Substitutions in a minibinder against an actinomycete LysM domain

The starting design is an 84-residue helical minibinder that rests mainly its first and fourth helices against a LysM peptidoglycan-binding domain-containing protein from Actinomycetes. All structures and effects on binding described here come from a predictive model, not from experiment.

Target: MVTVPVIYGPLIVPGYIGYREHAVVRGETLSAIALAHYGDSRLYRRVLRANPQLADPDVIVPGQVLRIPIGA

Starting design: SNLNLSDAILSEADSLAAAEWLLAQVQRKLGLSDAEVARYRRMFYTIEARNGGRAMRLFVERLAKELPKHAAWIRKTAKKVMPQ

Backbone model:
Amino acid sequence: MVTVPVIYGPLIVPGYIGYREHAVVRGETLSAIALAHYGDSRLYRRVLRANPQLADPDVIVPGQVLRIPIGA
Amino acid sequence: SNLNLSDAILSEADSLAAAEWLLAQVQRKLGLSDAEVARYRRMFYTIEARNGGRAMRLFVERLAKELPKHAAWIRKTAKKVMPQ
């Protein structure tokens, strides 16, 4: 196994200062996760962008750990 | 949430994050090397420097022209991370 540096690079993207980890709970959607963390379900795309292993916002799996970007 | 204070800065961050997300999808689908991804990343930055807020949309169209056999898929995939 080879450690690949900086795939998620929490500070590579200007404007974000880091991320919070969120383990997906059964029945959650990205929209609900965005609502919980940002107060705005429309920001689910921000979560999607930060998790390139997700090809589809509608397909997430319980126990999956997602990165939730934290603003400036 | 404090969206107004963060949206301007995060709009730039969101744009770059969208480009990086899209390149990860394209790399996975096409088996692109890290070098080819880096070349497309540099293309995004060049477009951003000249065009500001329109950079991601222009990047998607340029990438589609670079990879014409995948153009429809690229545009459809990019819509998942772009504002409507």

In binder helix 1, Ala13 and Leu16 lie against the target loop from Val13 to Tyr16. Binder Asp14 hydrogen-bonds to target Tyr16 and forms salt bridges with Arg46 and Arg49, while binder Ala17 and Ala18 sit against that same Arg49. Binder Trp21 rests among target Leu48, Arg49, Pro52 and Ala55, and binder Gln25 and Arg28 bond to the backbone of Pro52. At the end of helix 4, binder Lys80, Val81 and Met82 meet target Arg45, Leu48, Arg49 and Ala55. Each round modifies the binder that is best so far, called the incumbent.

Round 1. Q25N/V81A is expected to be a weaker binder than the starting design. The variant has no reliable pose, so any explanation rests on the old contacts. Both side chains shrink: asparagine may not reach the backbone of target Pro52, and alanine offers less nonpolar surface to target Leu48 and Arg49.

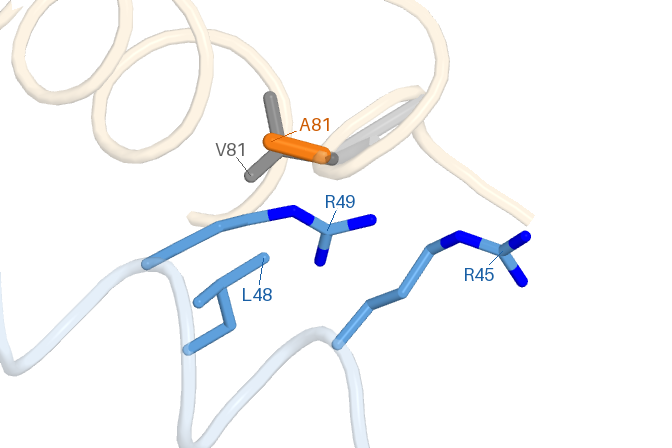
V81A beside target Arg45, Leu48 and Arg49, with the old side chain gray, the new one orange and target residues blue. Here and below, any dashes link polar atoms that lie close in one sampled model; the text goes by what most predictions agree on, which may be fewer bonds.

Round 2. With L10I/D14N, predicted affinity falls sharply, and the model cannot place the binder with confidence. Binder Leu10 only grazes target Arg46, whereas Asp14 pairs with both Arg46 and Arg49. Neutral asparagine cannot form those salt bridges, making it the likelier cause.

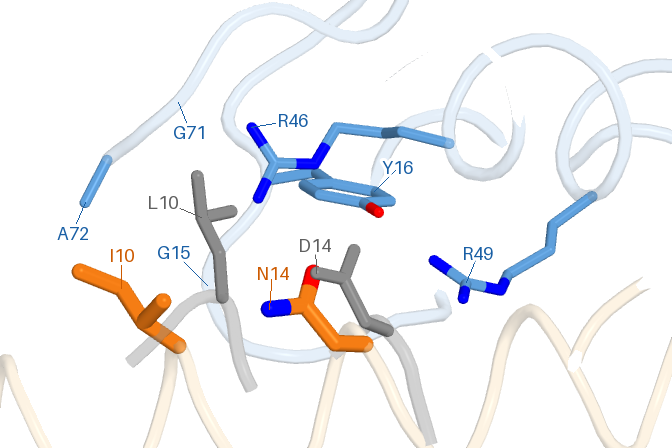
D14N and L10I, overlaid on the incumbent's pose, near target Tyr16, Arg46, Arg49 and Gly71.

Round 3. A24G/Q84E is inferior by the score and yields no dependable pose. Binder Ala24 and Gln84 make only marginal contact with target Pro52 and Arg45, respectively, which explains little. Glycine may destabilize helix 1 one turn from Trp21.

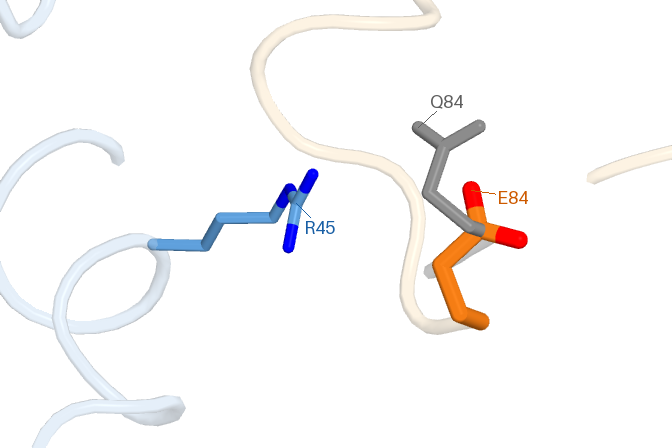
Q84E with target Arg45.

Round 4. L10Y/A17M/V81D is less likely to bind, by the model, and its placement is uncertain. Aspartate puts a charge where binder Val81 covers nonpolar target Leu48. The larger side chains at 10 and 17 may also crowd the target arginines next to them.

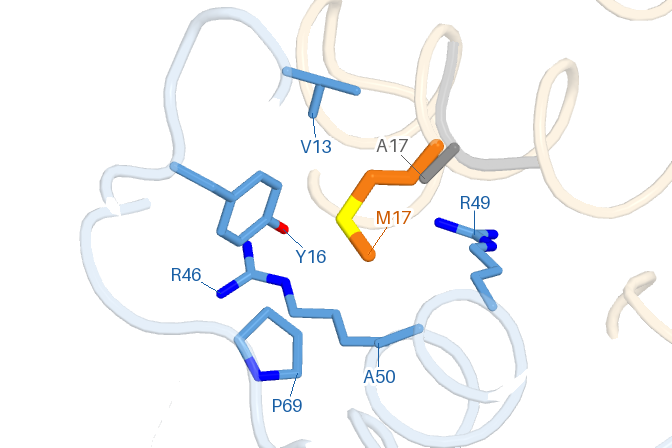
A17M among target Val13, Tyr16, Arg46, Arg49 and Ala50.

Round 5. T46E/K79E is expected to enhance affinity and becomes the incumbent. Binder position 46, in helix 2, has no persistent target contact, and position 79 brushes target Arg45 before and after. The backbone hydrogen bond of binder Met82 moves from target Arg45 to Arg49. Added negative charge may suit this arginine-rich surface, although no new salt bridge appears.

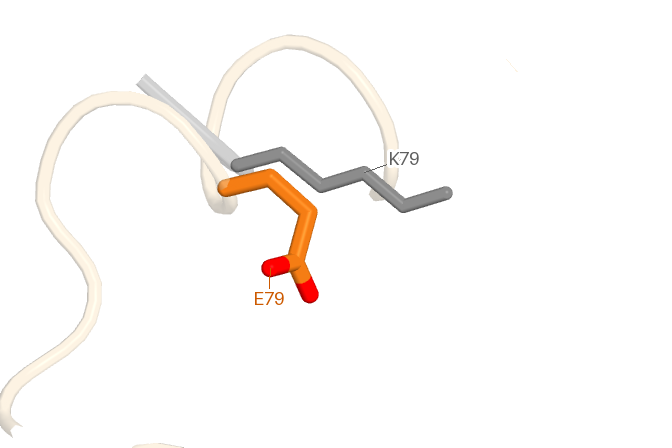
K79E, with no target residue near enough to be drawn.

Round 6. A13I/K80I is far inferior by the score. Binder Ile13 still meets target Gly15 and Tyr16, but the contact that binder Leu10 now makes with target Gly71 disappears. Ile80 keeps the backbone bond to target Arg45 and lies against Pro57, yet cannot replace the lysine's hydrogen bond to the Ala55 backbone. That loss and the extra bulk at 13 are both plausible causes.

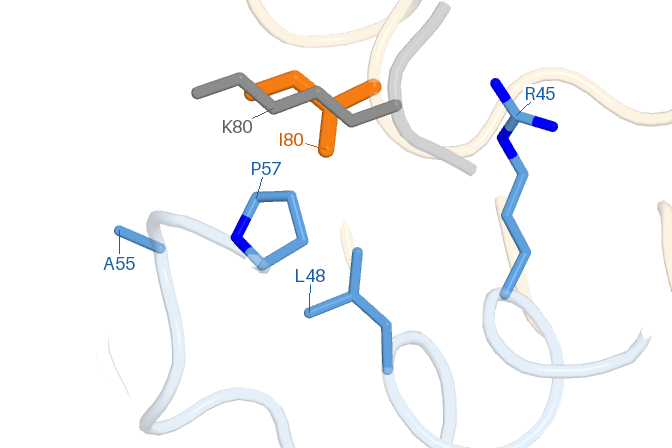
K80I with target Arg45, Leu48, Ala55 and Pro57.

Round 7. Predicted affinity rises sharply with L16M/E48Q, which is carried forward. Binder Leu16 touches target Val13 and Pro14, whereas Met16 here touches only Val13. Binder position 48 stays clear of the interface. Flexible methionine may fit the nonpolar loop more comfortably, but the contacts do not account for so large a gain.

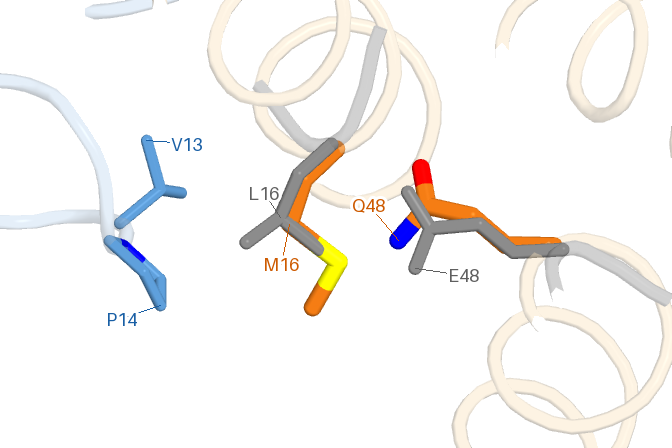
L16M and E48Q, with target Val13 and Pro14.

Round 8. M82Y/P83D leaves predicted affinity about the same and is not adopted. Binder Asp83 gains a salt bridge with target Arg45, and the backbone of binder Glu79 bonds to that arginine too. However, Tyr82 loses the backbone bond that Met82 makes to target Arg49, so gains and losses may cancel.

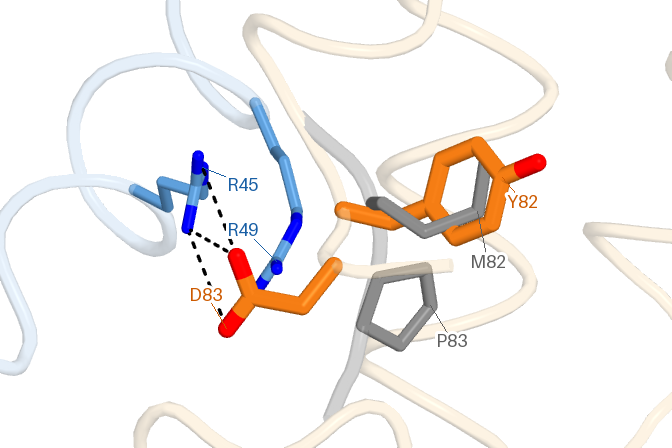
M82Y and P83D with target Arg45 and Arg49.

Round 9. A18E/K80E/M82L is expected to be a much weaker binder, and no trustworthy pose emerges. Glutamate at 80 cannot donate a side-chain hydrogen bond to the backbone of target Ala55, and it brings negative charge near target Asp56. Glutamate at 18 could in principle pair with target Arg49, but may lack room where alanine fits.

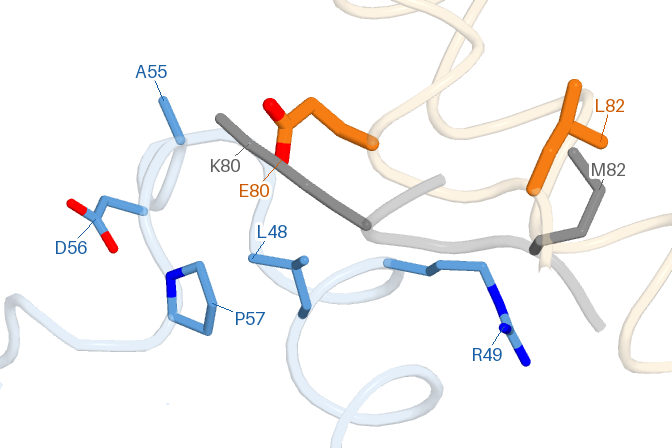
K80E and M82L near target Arg49, Ala55, Asp56 and Pro57.

Round 10. S6G/A17S/E79D is expected to reduce affinity. Binder position 6 loses its faint contact with target Ala72, while Asp79 skims target Arg45 as glutamate does. Ser17 stays against target Arg49 but gives up the contact Ala17 has with Val13 in this incumbent. All three new residues also favor helices less than those they replace, which may contribute.

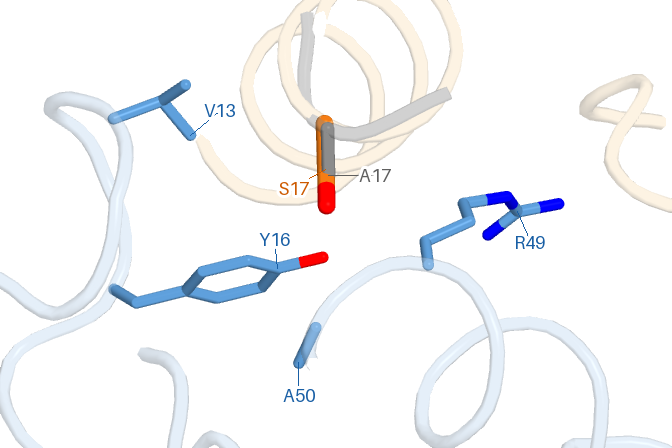
A17S with target Val13, Tyr16, Arg49 and Ala50.

Round 11. I9L/A13V/A17I is much less likely to bind, by the model, which finds no convincing pose. In the incumbent, binder Ile9 meets target Gly15, and the two alanines lie close against the same loop. Valine and isoleucine branch right beside the backbone and may hold helix 1 away from that surface.

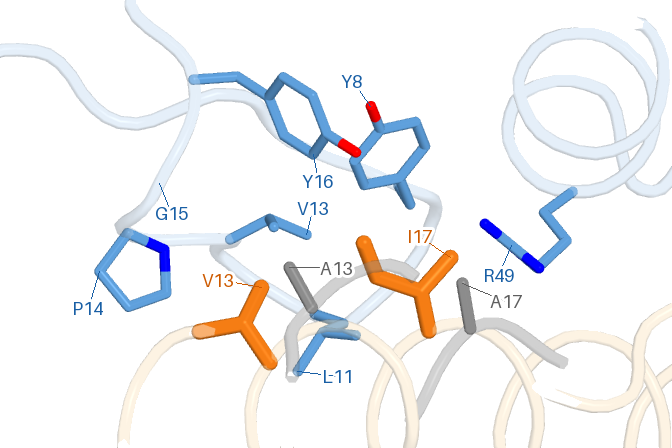
A17I and A13V near target Val13, Gly15, Tyr16 and Arg49.

Round 12. Predicted affinity falls with E20Q/K80Y/P83R. Binder Gln20 makes fuller contact with target Val13, but Tyr80 trades the hydrogen bonds to target Arg45 and Ala55 for contact with Pro57. Binder Arg83 gains a backbone bond to target Arg49 while placing positive charge against Arg45. Repulsion and the lost bonds probably outweigh the additions.

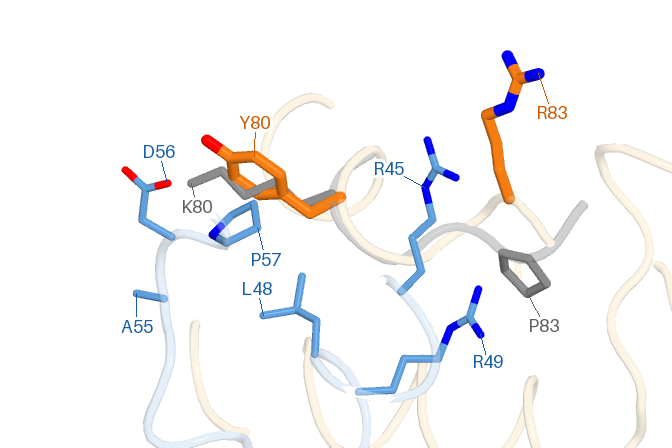
K80Y and P83R with target Arg45, Arg49, Ala55 and Pro57.

Round 13. S11N/E12R/A38E is superior by the score and replaces the incumbent. Binder positions 11 and 12 lie in helix 1 and position 38 in helix 2, and none holds a lasting target contact before or after. The contacts leave the gain unexplained, though an indirect effect on the binder's fold is possible.

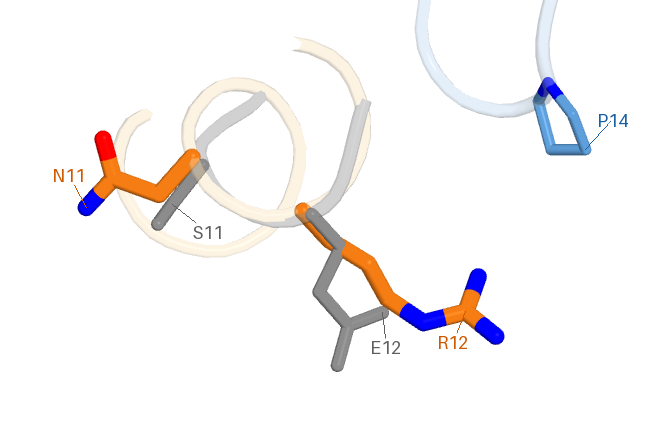
E12R and S11N, with target Pro14.

Round 14. A17M/R28K/E61R is expected to be a weaker binder than the new incumbent. Binder Met17 reaches target Val13, Tyr16 and Ala50 as well as Arg49, but binder Ile9 and Ala13 lose touch with target Gly15, suggesting that its bulk props the helix away. Lys28 also drops the arginine's bond to the backbone of target Pro52. Position 61, in helix 3, remains outside the interface.

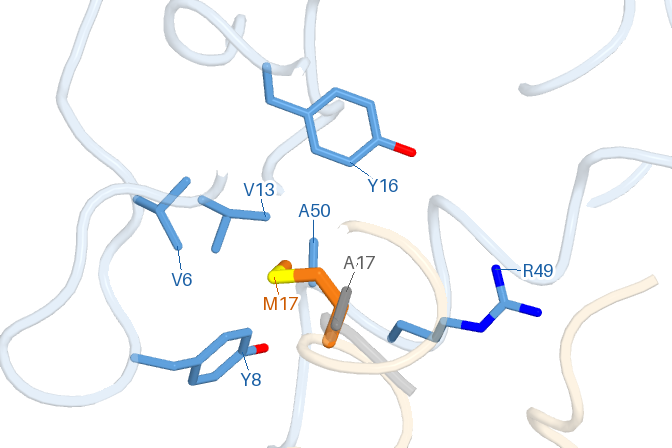
A17M with target Val13, Tyr16, Arg49 and Ala50.

Round 15. D14Q/A18S/K80E is expected to reduce affinity greatly, and the pose is unresolved. Glutamine removes the charge that pairs with target Arg46 and Arg49, and glutamate again removes the donor to the backbone of target Ala55. Serine also makes the contact with target Arg49 more polar. The separate costs cannot be distinguished.

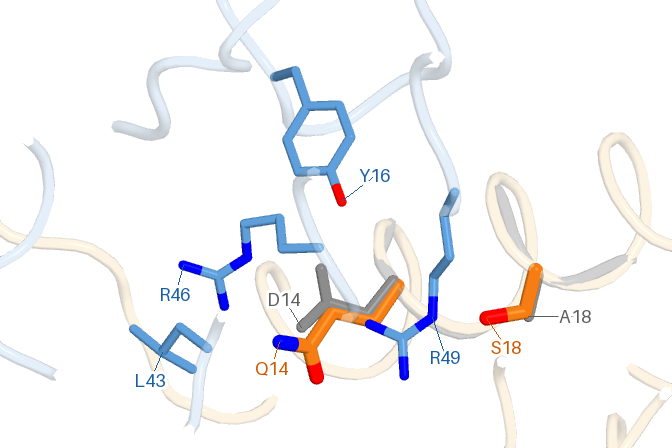
D14Q and A18S, overlaid on the incumbent's pose, near target Tyr16, Arg46 and Arg49.

Round 16. Predicted affinity falls steeply with A13V/M16Y, and the binder shifts on the target. Binder position 13 exchanges target Gly15 for Val13, and position 16 loses target Pro14, which Met16 touches in this incumbent. Binder Leu10 and Ala18 part from target Gly71 and Arg49, respectively. New contacts from binder Asp14 to target Arg49 and binder Arg41 to target Pro10 apparently do not compensate. The larger side chains probably displace helix 1.

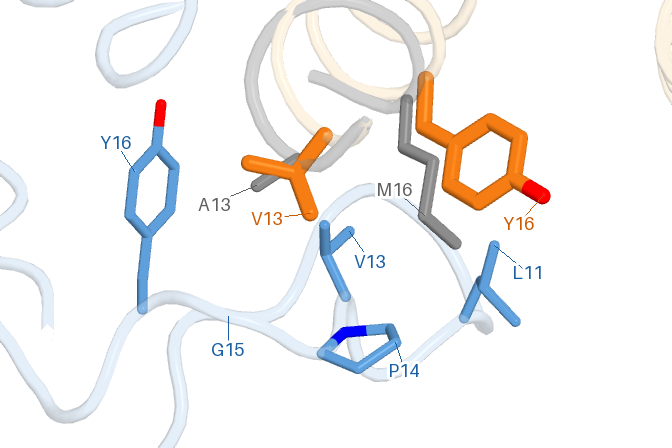
A13V and M16Y against target Val13, Pro14, Gly15 and Tyr16.

Round 17. K80A/V81I is far inferior by the score. Binder Ile81 preserves the valine's contacts with target Leu48 and Arg49, but Ala80 loses both hydrogen bonds and only grazes the target. The backbone bond of binder Met82 returns from target Arg49 to Arg45. Removing the lysine is the more visible defect, although isoleucine may add strain.

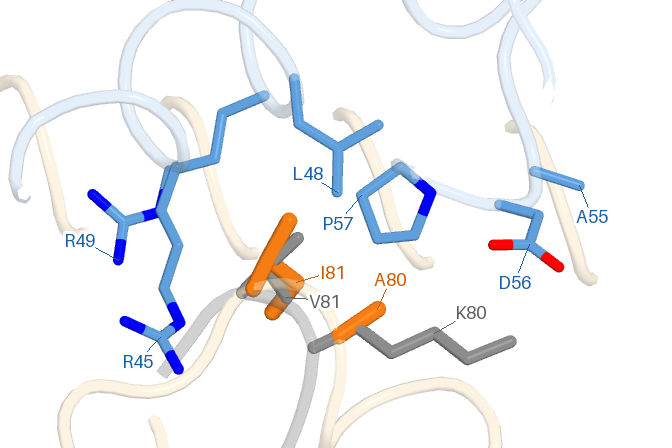
V81I and K80A with target Arg45, Leu48, Arg49 and Ala55.

Round 18. L10I/A18T is much less likely to bind, by the model, and cannot be positioned reliably. In the incumbent, binder Leu10 rests on target Tyr16 and Gly71, and Ala18 on target Arg49. Both replacements are beta-branched and may suit the helix and these close contacts poorly. L10I also features in round 2, so that loss need not stem from D14N alone.

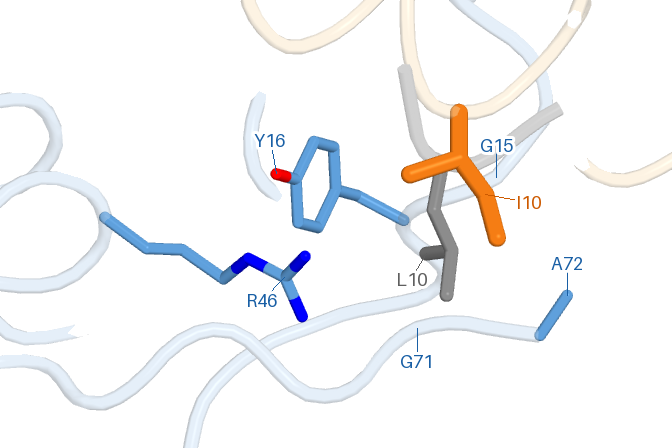
L10I near target Gly15, Tyr16, Arg46 and Gly71.

Round 19. D14E/V81L is expected to be a far weaker binder. Both residues retain their predecessors' contacts, including the salt bridges to target Arg46 and Arg49. Elsewhere, binder Leu10 loses target Gly71, and the backbones of binder Lys80 and Met82 lose their bonds to target Arg45 and Arg49. One extra carbon at each site may push the neighboring residues out of reach.

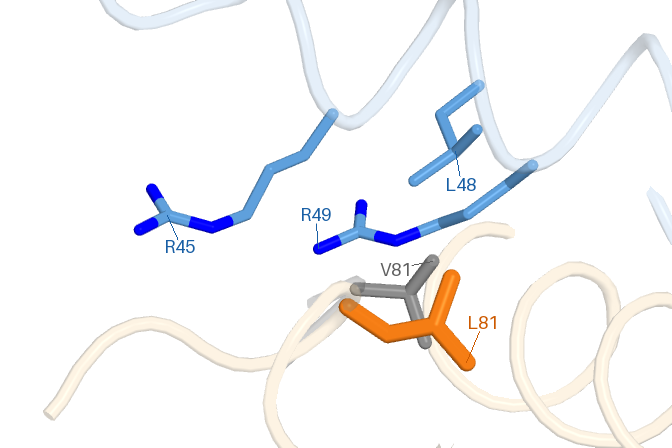
V81L with target Arg45, Leu48 and Arg49.

The best design is the incumbent from round 13, which combines T46E/K79E, L16M/E48Q and S11N/E12R/A38E. It is far superior to the start by the score, and its interface is predicted with confidence.

Final design: SNLNLSDAILNRADSMAAAEWLLAQVQRKLGLSDAEVERYRRMFYEIQARNGGRAMRLFVERLAKELPKHAAWIRKTAEKVMPQ

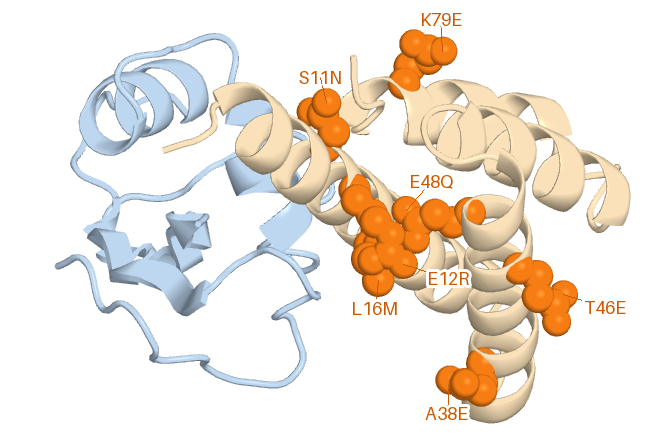
The final complex, with the target pale blue, the binder pale orange and side chains that differ from the start as orange spheres.

Every round changes several residues, so preferences at single positions are inferences. Around the target's arginines, the predictions favor a short acidic side chain, binder Asp14, bridging Arg46 and Arg49. They favor small alanines at binder positions 13, 17 and 18, which let helix 1 lie close to the target. Binder Ile9, Leu10 and Met16 supply nonpolar contact with the target's Val13 to Tyr16 loop and Gly71.

Binder Trp21, never varied, provides a broad aromatic contact and hydrogen bonds to the backbones of target Leu48 and Leu54. Long donors, binder Gln25, Arg28 and Lys80, appear suited to reaching the target backbone at Pro52 and Ala55. Compact Val81 fits against target Leu48 and Arg49, with the binder backbone from 80 to 82 bonding to target Arg45 and Arg49.

The predictions disfavor bulk or branching at the three alanines, a neutral or longer residue at 14, replacing Lys80, resizing Val81, and probably placing positive charge against target Arg45. They favor keeping these central contacts intact and varying the edge of the interface and the positions beyond it.